The target is a carrier domain-containing protein from Persicobacteraceae, possibly a single domain of it: MSPYYEKIKSILVGLKVAEDTIRPEADLINDLGLSSVDVVDLIFSIEAAYDLKIPEEEIHNLLTIKDLEAYIKNNVSLYHREH

The starting binder is an antibody Fv: VH: EVQLVESGGGLVQPGGSLRLSCAASGFTSSIYAMHWVRQAPGKGLEWVASIRSNGARTYYADSVKGRFTISADTSKNTAYLQMNSLRAEDTAVYYCARLVQPSGKKLLFKFYWGQGTLVTVSS VL: DIQMTQSPSSLSASVGDRVTITCRASQSILSFLAWYQQKPGKAPKLLIYSASNLQSGVPSRFSGSRSGTDFTLTISSLQPEDFATYYCQQLLKAESTFGQGTKVEIK

Backbone model:
């Protein structure tokens, strides 16, 4: 699994998500049981971990762990190039 | 055949305790976010407490902090609201509601609601 | 916490009128707002979720829209059964906050 996936998993375990429910296709609400507050906390933790700012409109596209991983992968590469 | 059923309401004296239950059935996932919302007679809706069904995160309105405890038992698909040190102003219909993600294309939130259970705090 | 300012607090309208109810959030809540209808003695009924999504079984005369932190519930042609109190609810923060409600009376 990618380092981005493993970081997302670590954050979710810290939010007390059951480890056996964590998989790339897992829906944040229906499969992981996150509240809306938990989703916001997850987004903030990702932003802090990768020094990212996720635009408000992009948050609506982050349904699954795989969506989060793809976002980080694409935007960490962009951020790295800008430095 | 999705259902949320509240129970445990009744008449209780000030300073007393009650435990409300919210039993879920027909949902495909046993992991979810559950909420309690109340409505005093003739008043608006007031959020009370929230929990992730695995018990990891709990949240309370200031009006109930220190007196109410939300909990969940995932093996029974049931959330609970333990209400202690009850006051007259806690008199209300108490609803449980479950957060669901209805769409597979965008991050959307909605609540599915139970029918409510009446709590009356009176001498 | 997030303040939800709902207006008007009440209104009177005739059958067939277009009715508009507004909620303003004190800060961004994205599109995470729901609209409910409540009739006397009954539980709240979900009309609109995530600002603009019509709940299954709700008549198409109901619609929701968003402009920034301003959210609008519209009833395009008021019917006698639409006499009720309407509430908005933000779903972004744990302190899920409801608007104060709008009572709609049929003339």
């Amino acid at each position: 699994m990618s380092p981005y996936y493993e970081k997302i998993k670590s954050i979710l375990v810290g939010l007390k998500v059951a480890e056996d429910t964590i998989r790339p296709e897992a829906d944040l609400i229906n499969d992981l049981g996150l509240s809306s507050v938990d989703v916001v906390d997850l987004i903030f933790s990702i932003e802090a971990a990768y020094d990212l700012k996720i635009p408000e409109e992009e948050i609506h596209n982050l349904l699954t762990i795989k969506d989060l991983e793809a976002y980080i992968k694409n935007n960490v590469s962009l951020y790295h190039r800008e430095h | 055949e999705v259902q949320l059923v509240e129970s445990g309401g009744g008449l209780v004296q000030p300073g007393g305790s009650l435990r409300l239950s919210c039993a879920a059935s027909g949902f495909t996932s046993s992991i979810y976010a559950m909420h309690w919302v109340r409505q005093a007679p003739g008043k608006g809706l007031e959020w009370v407490a929230s929990i992730r069904s695995n018990g990891a995160r709990t949240y309370y309105a200031d009006s109930v902090k220190g007196r109410f405890t939300i909990s969940a038992d995932t093996s029974k698909n049931t959330a609970y609201l333990q209400m202690n040190s009850l006051r007259a102003e806690d008199t209300a219909v108490y609803y449980c509601a479950r957060l669901v993600q209805p769409s597979g294309k965008k991050l959307l939130f909605k609540f599915y609601w139970g029918q409510g259970t009446l709590v009356t705090v009176s001498s | 916490d997030i303040q939800m300012t709902q207006s008007p607090s009440s209104l009177s309208a005739s059958v067939g009128d277009r009715v508009t109810i507004t909620c303003r959030a004190s800060q961004s809540i994205l599109s995470f707002l729901a609209w409910y209808q409540q009739k006397p003695g009954k539980a709240p009924k979900l009309l609109i979720y995530s600002a603009s999504n019509l709940q299954s079984g709700v008549p198409s005369r109901f619609s929701g829209s968003r402009s920034g932190t301003d959210f609008t519930l519209t009833i395009s042609s008021l019917q006698p059964e639409d006499f009720a109190t309407y509430y908005c609810q933000q779903l972004l923060k744990a302190e899920s906050t409801f608007g104060q409600g709008t009572k709609v009376e049929i003339k």

Numbering runs sequentially along each chain. Binder residues are marked heavy or light, and all others belong to the target. Every structure and outcome here is computed, and none has been tested experimentally.

The site spans the target's loops around K16 and I29 to S35, the helix beginning at S36, and the stretch from E56 to L63. At the start, heavy R52 and heavy R57 form salt bridges with D38, while the heavy CDR3 lies against I29, S35 and H60. The light chain meets S36, V37, V40 and E56. Each step modifies the incumbent, the best design so far, and is compared with it.

What happens when heavy A33E is combined with heavy L107F?

Prediction: The variant scores below the starting design, which remains the incumbent. Originally heavy A33 rests against S35, and heavy L107 fits against I59, H60 and L63. The variant cannot be placed reliably, so its contacts are unknown. A charge near the acidic D38 or a bulkier ring beside H60 could each be responsible.

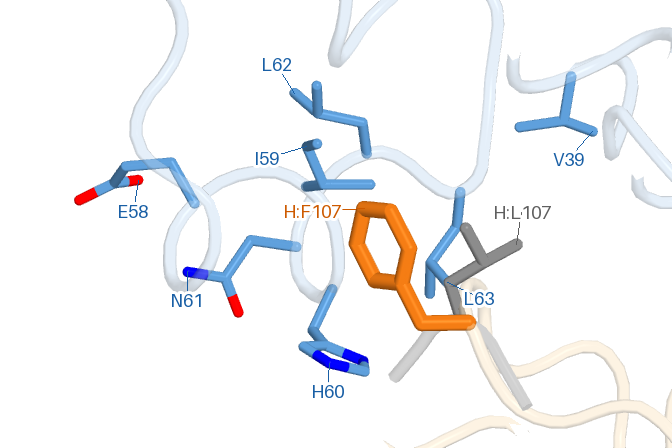
Heavy L107F, laid onto the earlier pose near target I59, H60 and L63, with the old side chain gray, the new one orange and target residues blue. Here and below, any dashes link polar atoms that lie close in one sampled model; the description keeps to bonds found in a majority of the models.

How does the binder fare with light L30Y and light S31F?

Prediction: The pair is expected to enhance affinity, and both substitutions are carried forward. Light L30 touches only E56, whereas the tyrosine also reaches V40. Light S31 merely grazes H60, whereas the phenylalanine lies against I59 and H60. Covering this partly nonpolar surface with rings plausibly outweighs heavy R52's lost hydrogen bonds to the L15 and K16 backbone, though neither substitution can be credited alone.

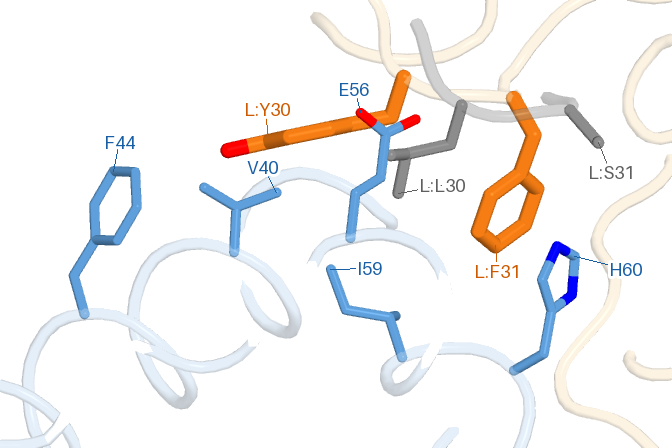
Light L30Y and light S31F with target V40, E56, I59 and H60.

What does heavy V100Y do?

Prediction: Predicted affinity is essentially unchanged, and the incumbent stays. The valine only brushes I29 and N30, while the tyrosine settles against N30. Other contacts shift in both directions, with heavy L107 losing I59, for example. Extra contact with a polar loop residue seems to be worth little here.

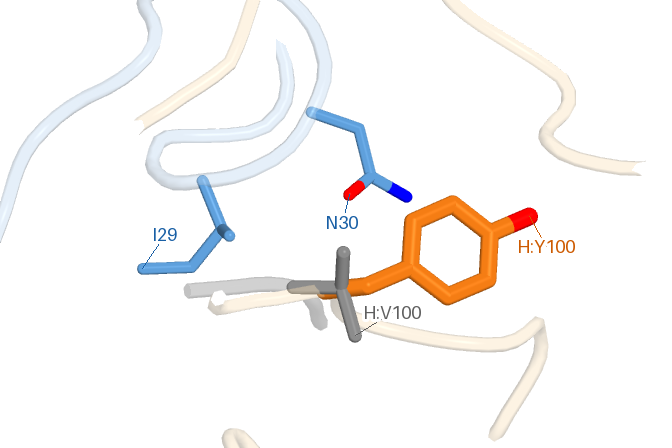
Heavy V100Y beside target I29 and N30.

What follows from heavy Q101R together with heavy K105G?

Prediction: This is a poorer predicted binder, so neither substitution is kept. Heavy Q101 lies against D27, I29 and N30. The arginine retains the backbone hydrogen bond to N30, reaches L63 and forms a salt bridge with D27. Heavy position 105 hardly engages the target as either residue. The contacts do not explain the decline, although glycine might loosen the loop.

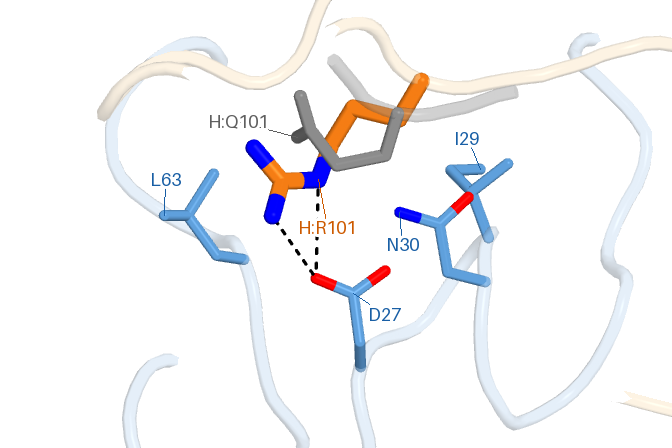
Heavy Q101R among target D27, I29, N30 and L63.

Now consider heavy R52W. Which way does it go?

Prediction: Predicted affinity falls, and the arginine stays. Heavy R52 rests on V37 and pairs with the carboxylate of D38. Tryptophan gives up both for packing and a hydrogen bond at S35. Although heavy R57 picks up a salt bridge with D38, the result suggests that a neutral ring cannot replace the positive charge at heavy position 52.

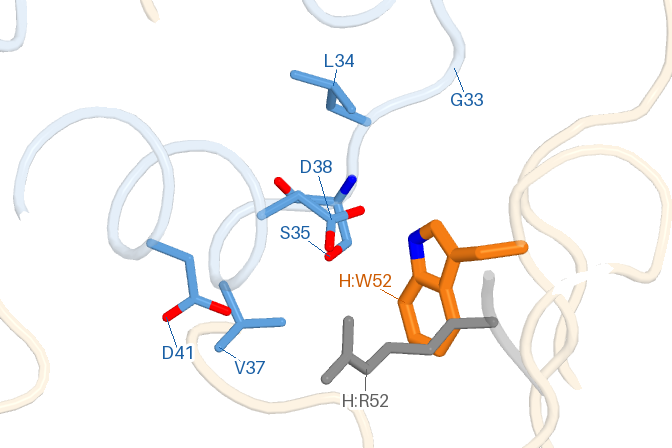
Heavy R52W near target S35, V37 and D38.

And heavy R52N, paired with heavy V100A?

Prediction: The variant scores below the incumbent and is set aside. The short, neutral asparagine loses the arginine's hold on V37 and D38 and finds no lasting partner. At heavy position 100, alanine skims I29 and N30 just as valine does. Given the tryptophan result, the missing salt bridge is the likelier cause, but this pair does not isolate it.

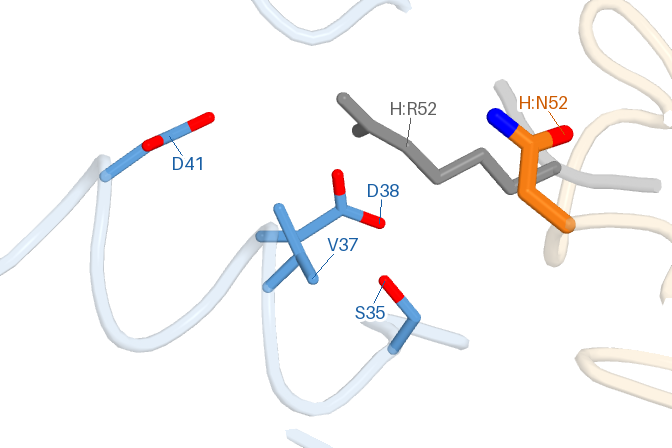
Heavy R52N near target V37 and D38.

What is the effect of light F31M?

Prediction: It is expected to reduce affinity, so the phenylalanine is retained. The ring covers both I59 and H60, while methionine keeps only H60. Both side chains are hydrophobic, which suggests that shape matters too: a broad, rigid face may span the two residues better than a narrow, flexible chain.

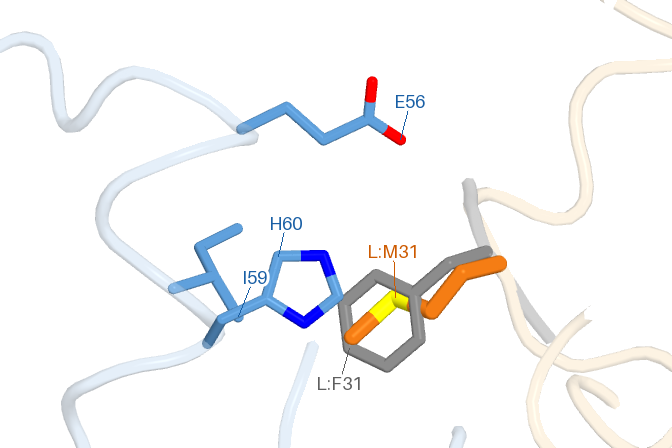
Light F31M beside target E56, I59 and H60.

Where do heavy R98W and heavy L108R take the design?

Prediction: It is expected to be a much weaker binder, and the incumbent stands. Beforehand, heavy R98 has only glancing contact with G33, as heavy L108 does with H60. Afterwards no dependable binding arrangement emerges. Such slight contacts cannot account for the drop, so one or both residues may instead support the shape of the heavy CDR3.

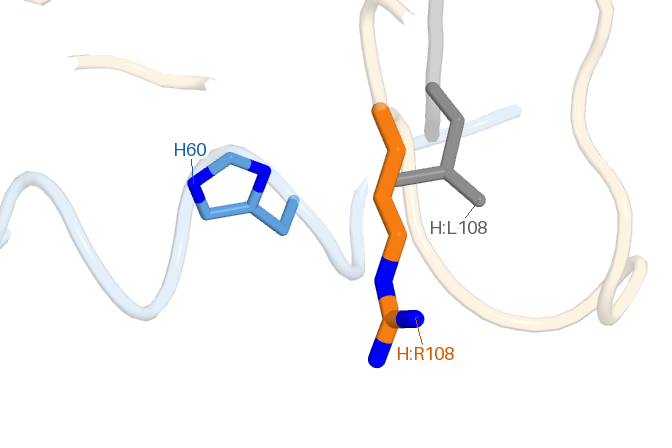
Heavy L108R near target H60.

How does heavy I31T compare?

Prediction: It scores level with the incumbent and is not adopted. The isoleucine has no persistent target contact, while the threonine hydrogen-bonds to the backbone of D31. Contacts elsewhere are both gained and lost. An exposed hydrogen bond largely replaces one to water, which may be why it brings no net benefit.

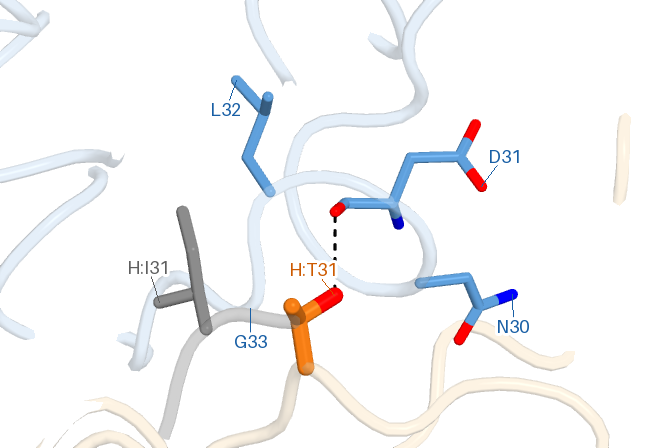
Heavy I31T near target D31, with the old binder laid onto the new pose.

What about heavy R98Q with light Y30F?

Prediction: Predicted affinity falls sharply, and both substitutions are dropped. In the incumbent, heavy R98 grazes G33 and light Y30 lies on V40 and E56. The variant's position on the target is too uncertain to read contacts from. Both large declines so far involve replacing heavy R98, hinting at a structural role, though the lost tyrosine hydroxyl could also matter.

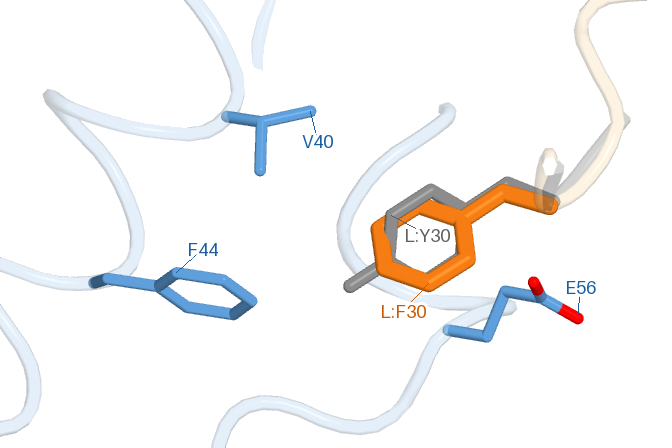
Light Y30F near target V40, F44 and E56.

What comes of light F31W?

Prediction: This is a better predicted binder, and it becomes the incumbent. Tryptophan keeps the phenylalanine's contacts with I59 and H60 and extends to E56. Elsewhere, heavy Q101 gains a hydrogen bond to D27 and heavy K106 one to N61, while heavy L107 loses I59, L63 and a hydrogen bond to H60. The wider ring appears to suit this surface, and here it is the only substitution made.

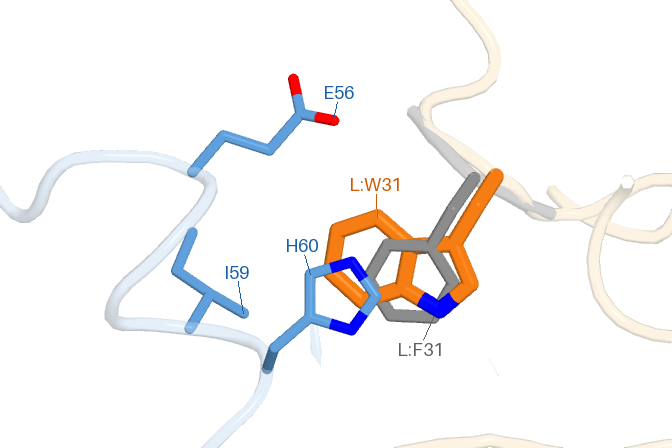
Light F31W with target E56, I59 and H60.

How do heavy L99Y and light W31H perform together?

Prediction: They score far below the incumbent, which is retained. Heavy L99 touches I29, S35 and S36, whereas the tyrosine loses I29 and adds a hydrogen bond to S36. At light position 31, histidine touches and hydrogen-bonds to H60 but gives up E56 and I59. Each substitution trades nonpolar contact for a hydrogen bond, apparently a poor exchange, though their shares cannot be separated.

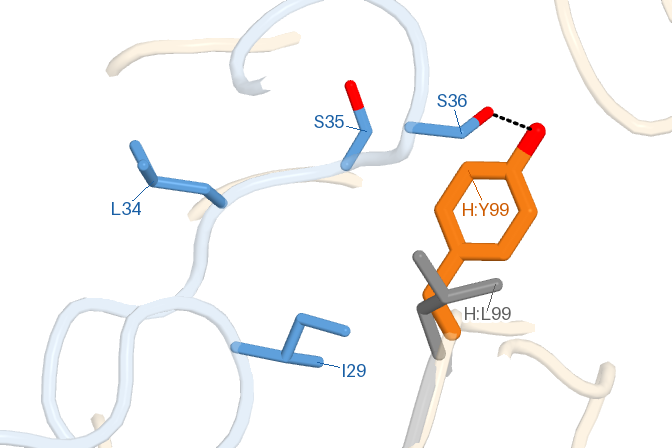
Heavy L99Y among target I29, L34, S35 and S36.

What results from heavy Y32F and heavy A33F?

Prediction: Predicted affinity rises, and both join the incumbent. Before the change, heavy Y32 hydrogen-bonds to the L15 backbone and touches V17, G33, L34 and D38, but its replacement only brushes G33. Heavy F33 sits against S35, which the alanine now scarcely reaches. Meanwhile heavy R52 takes over the L15 hydrogen bond and the contacts with G33 and L34. This rearrangement may seat the arginine better, but the gain belongs to the pair.

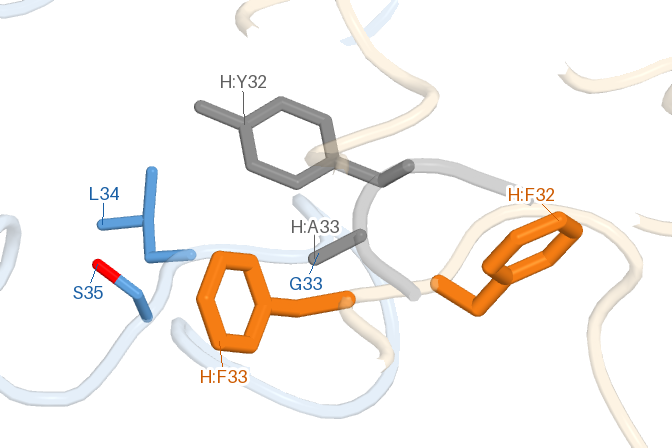
Heavy Y32F and heavy A33F near target G33, L34 and S35, with the old binder laid onto the new pose.

What if heavy I31W accompanies light W31F?

Prediction: Predicted affinity holds about steady, and the incumbent stays. Heavy I31 skims T21 and the loop from N30 to G33, while the tryptophan packs against T21. Light F31 keeps I59 and H60 but loses E56, and heavy L107 recovers I59 and L63. Since tryptophan scores above phenylalanine when light position 31 alone changes, a gain and a loss may be cancelling.

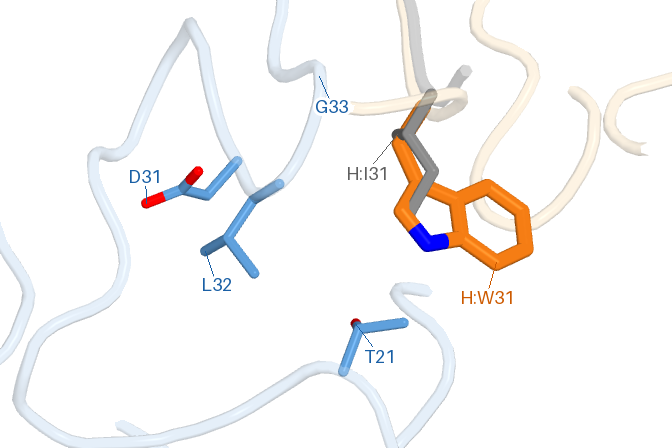
Heavy I31W near target T21, D31, L32 and G33.

How does the design respond to heavy L107I and light L91F?

Prediction: It is expected to be a weaker binder, so neither is kept. The isoleucine preserves the leucine's contact and backbone pairing with H60, adds another hydrogen bond there, and reaches L62 and L63. Light position 91 keeps its backbone hydrogen bond to S36. Heavy Q101 loses D27 and heavy K106 loses N61, but the contacts offer no clear explanation.

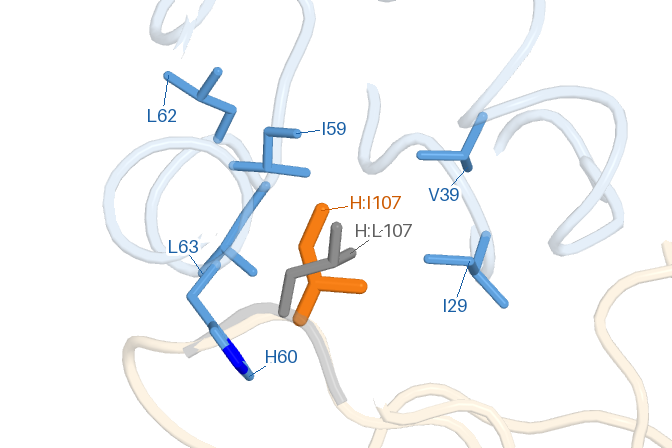
Heavy L107I among target I59, H60, L62 and L63.

The best design overall carries heavy Y32F, heavy A33F, light L30Y and light S31W. It scores far above the start, and its interface is predicted with confidence: VH: EVQLVESGGGLVQPGGSLRLSCAASGFTSSIFFMHWVRQAPGKGLEWVASIRSNGARTYYADSVKGRFTISADTSKNTAYLQMNSLRAEDTAVYYCARLVQPSGKKLLFKFYWGQGTLVTVSS VL: DIQMTQSPSSLSASVGDRVTITCRASQSIYWFLAWYQQKPGKAPKLLIYSASNLQSGVPSRFSGSRSGTDFTLTISSLQPEDFATYYCQQLLKAESTFGQGTKVEIK

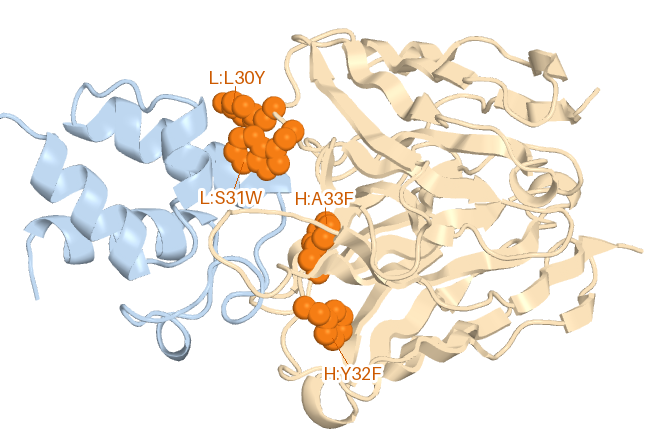
The whole final complex, with the target pale blue, the binder pale orange and the side chains that differ from the start as orange spheres.

What, then, does this target want? The predictions favor broad aromatic cover over E56, I59 and H60, best supplied by tryptophan at light position 31, with light Y30 alongside. They favor positive charge at D38, from heavy R52 supported by heavy R57, and the phenylalanine pair at heavy positions 32 and 33, the latter resting on S35. Nonpolar heavy L99 and heavy F109 cover I29, light F32 and light L92 cover V40, and heavy L107 pairs with the H60 backbone.

The predictions argue against neutral replacements for heavy R52 and against methionine at light position 31. Less certainly, since the evidence comes from paired substitutions, they discourage replacing heavy R98, heavy L99 or heavy L107. Added contacts at heavy positions 31 and 100 bring no clear predicted gain, and a new hydrogen bond or salt bridge does not by itself make a better predicted binder.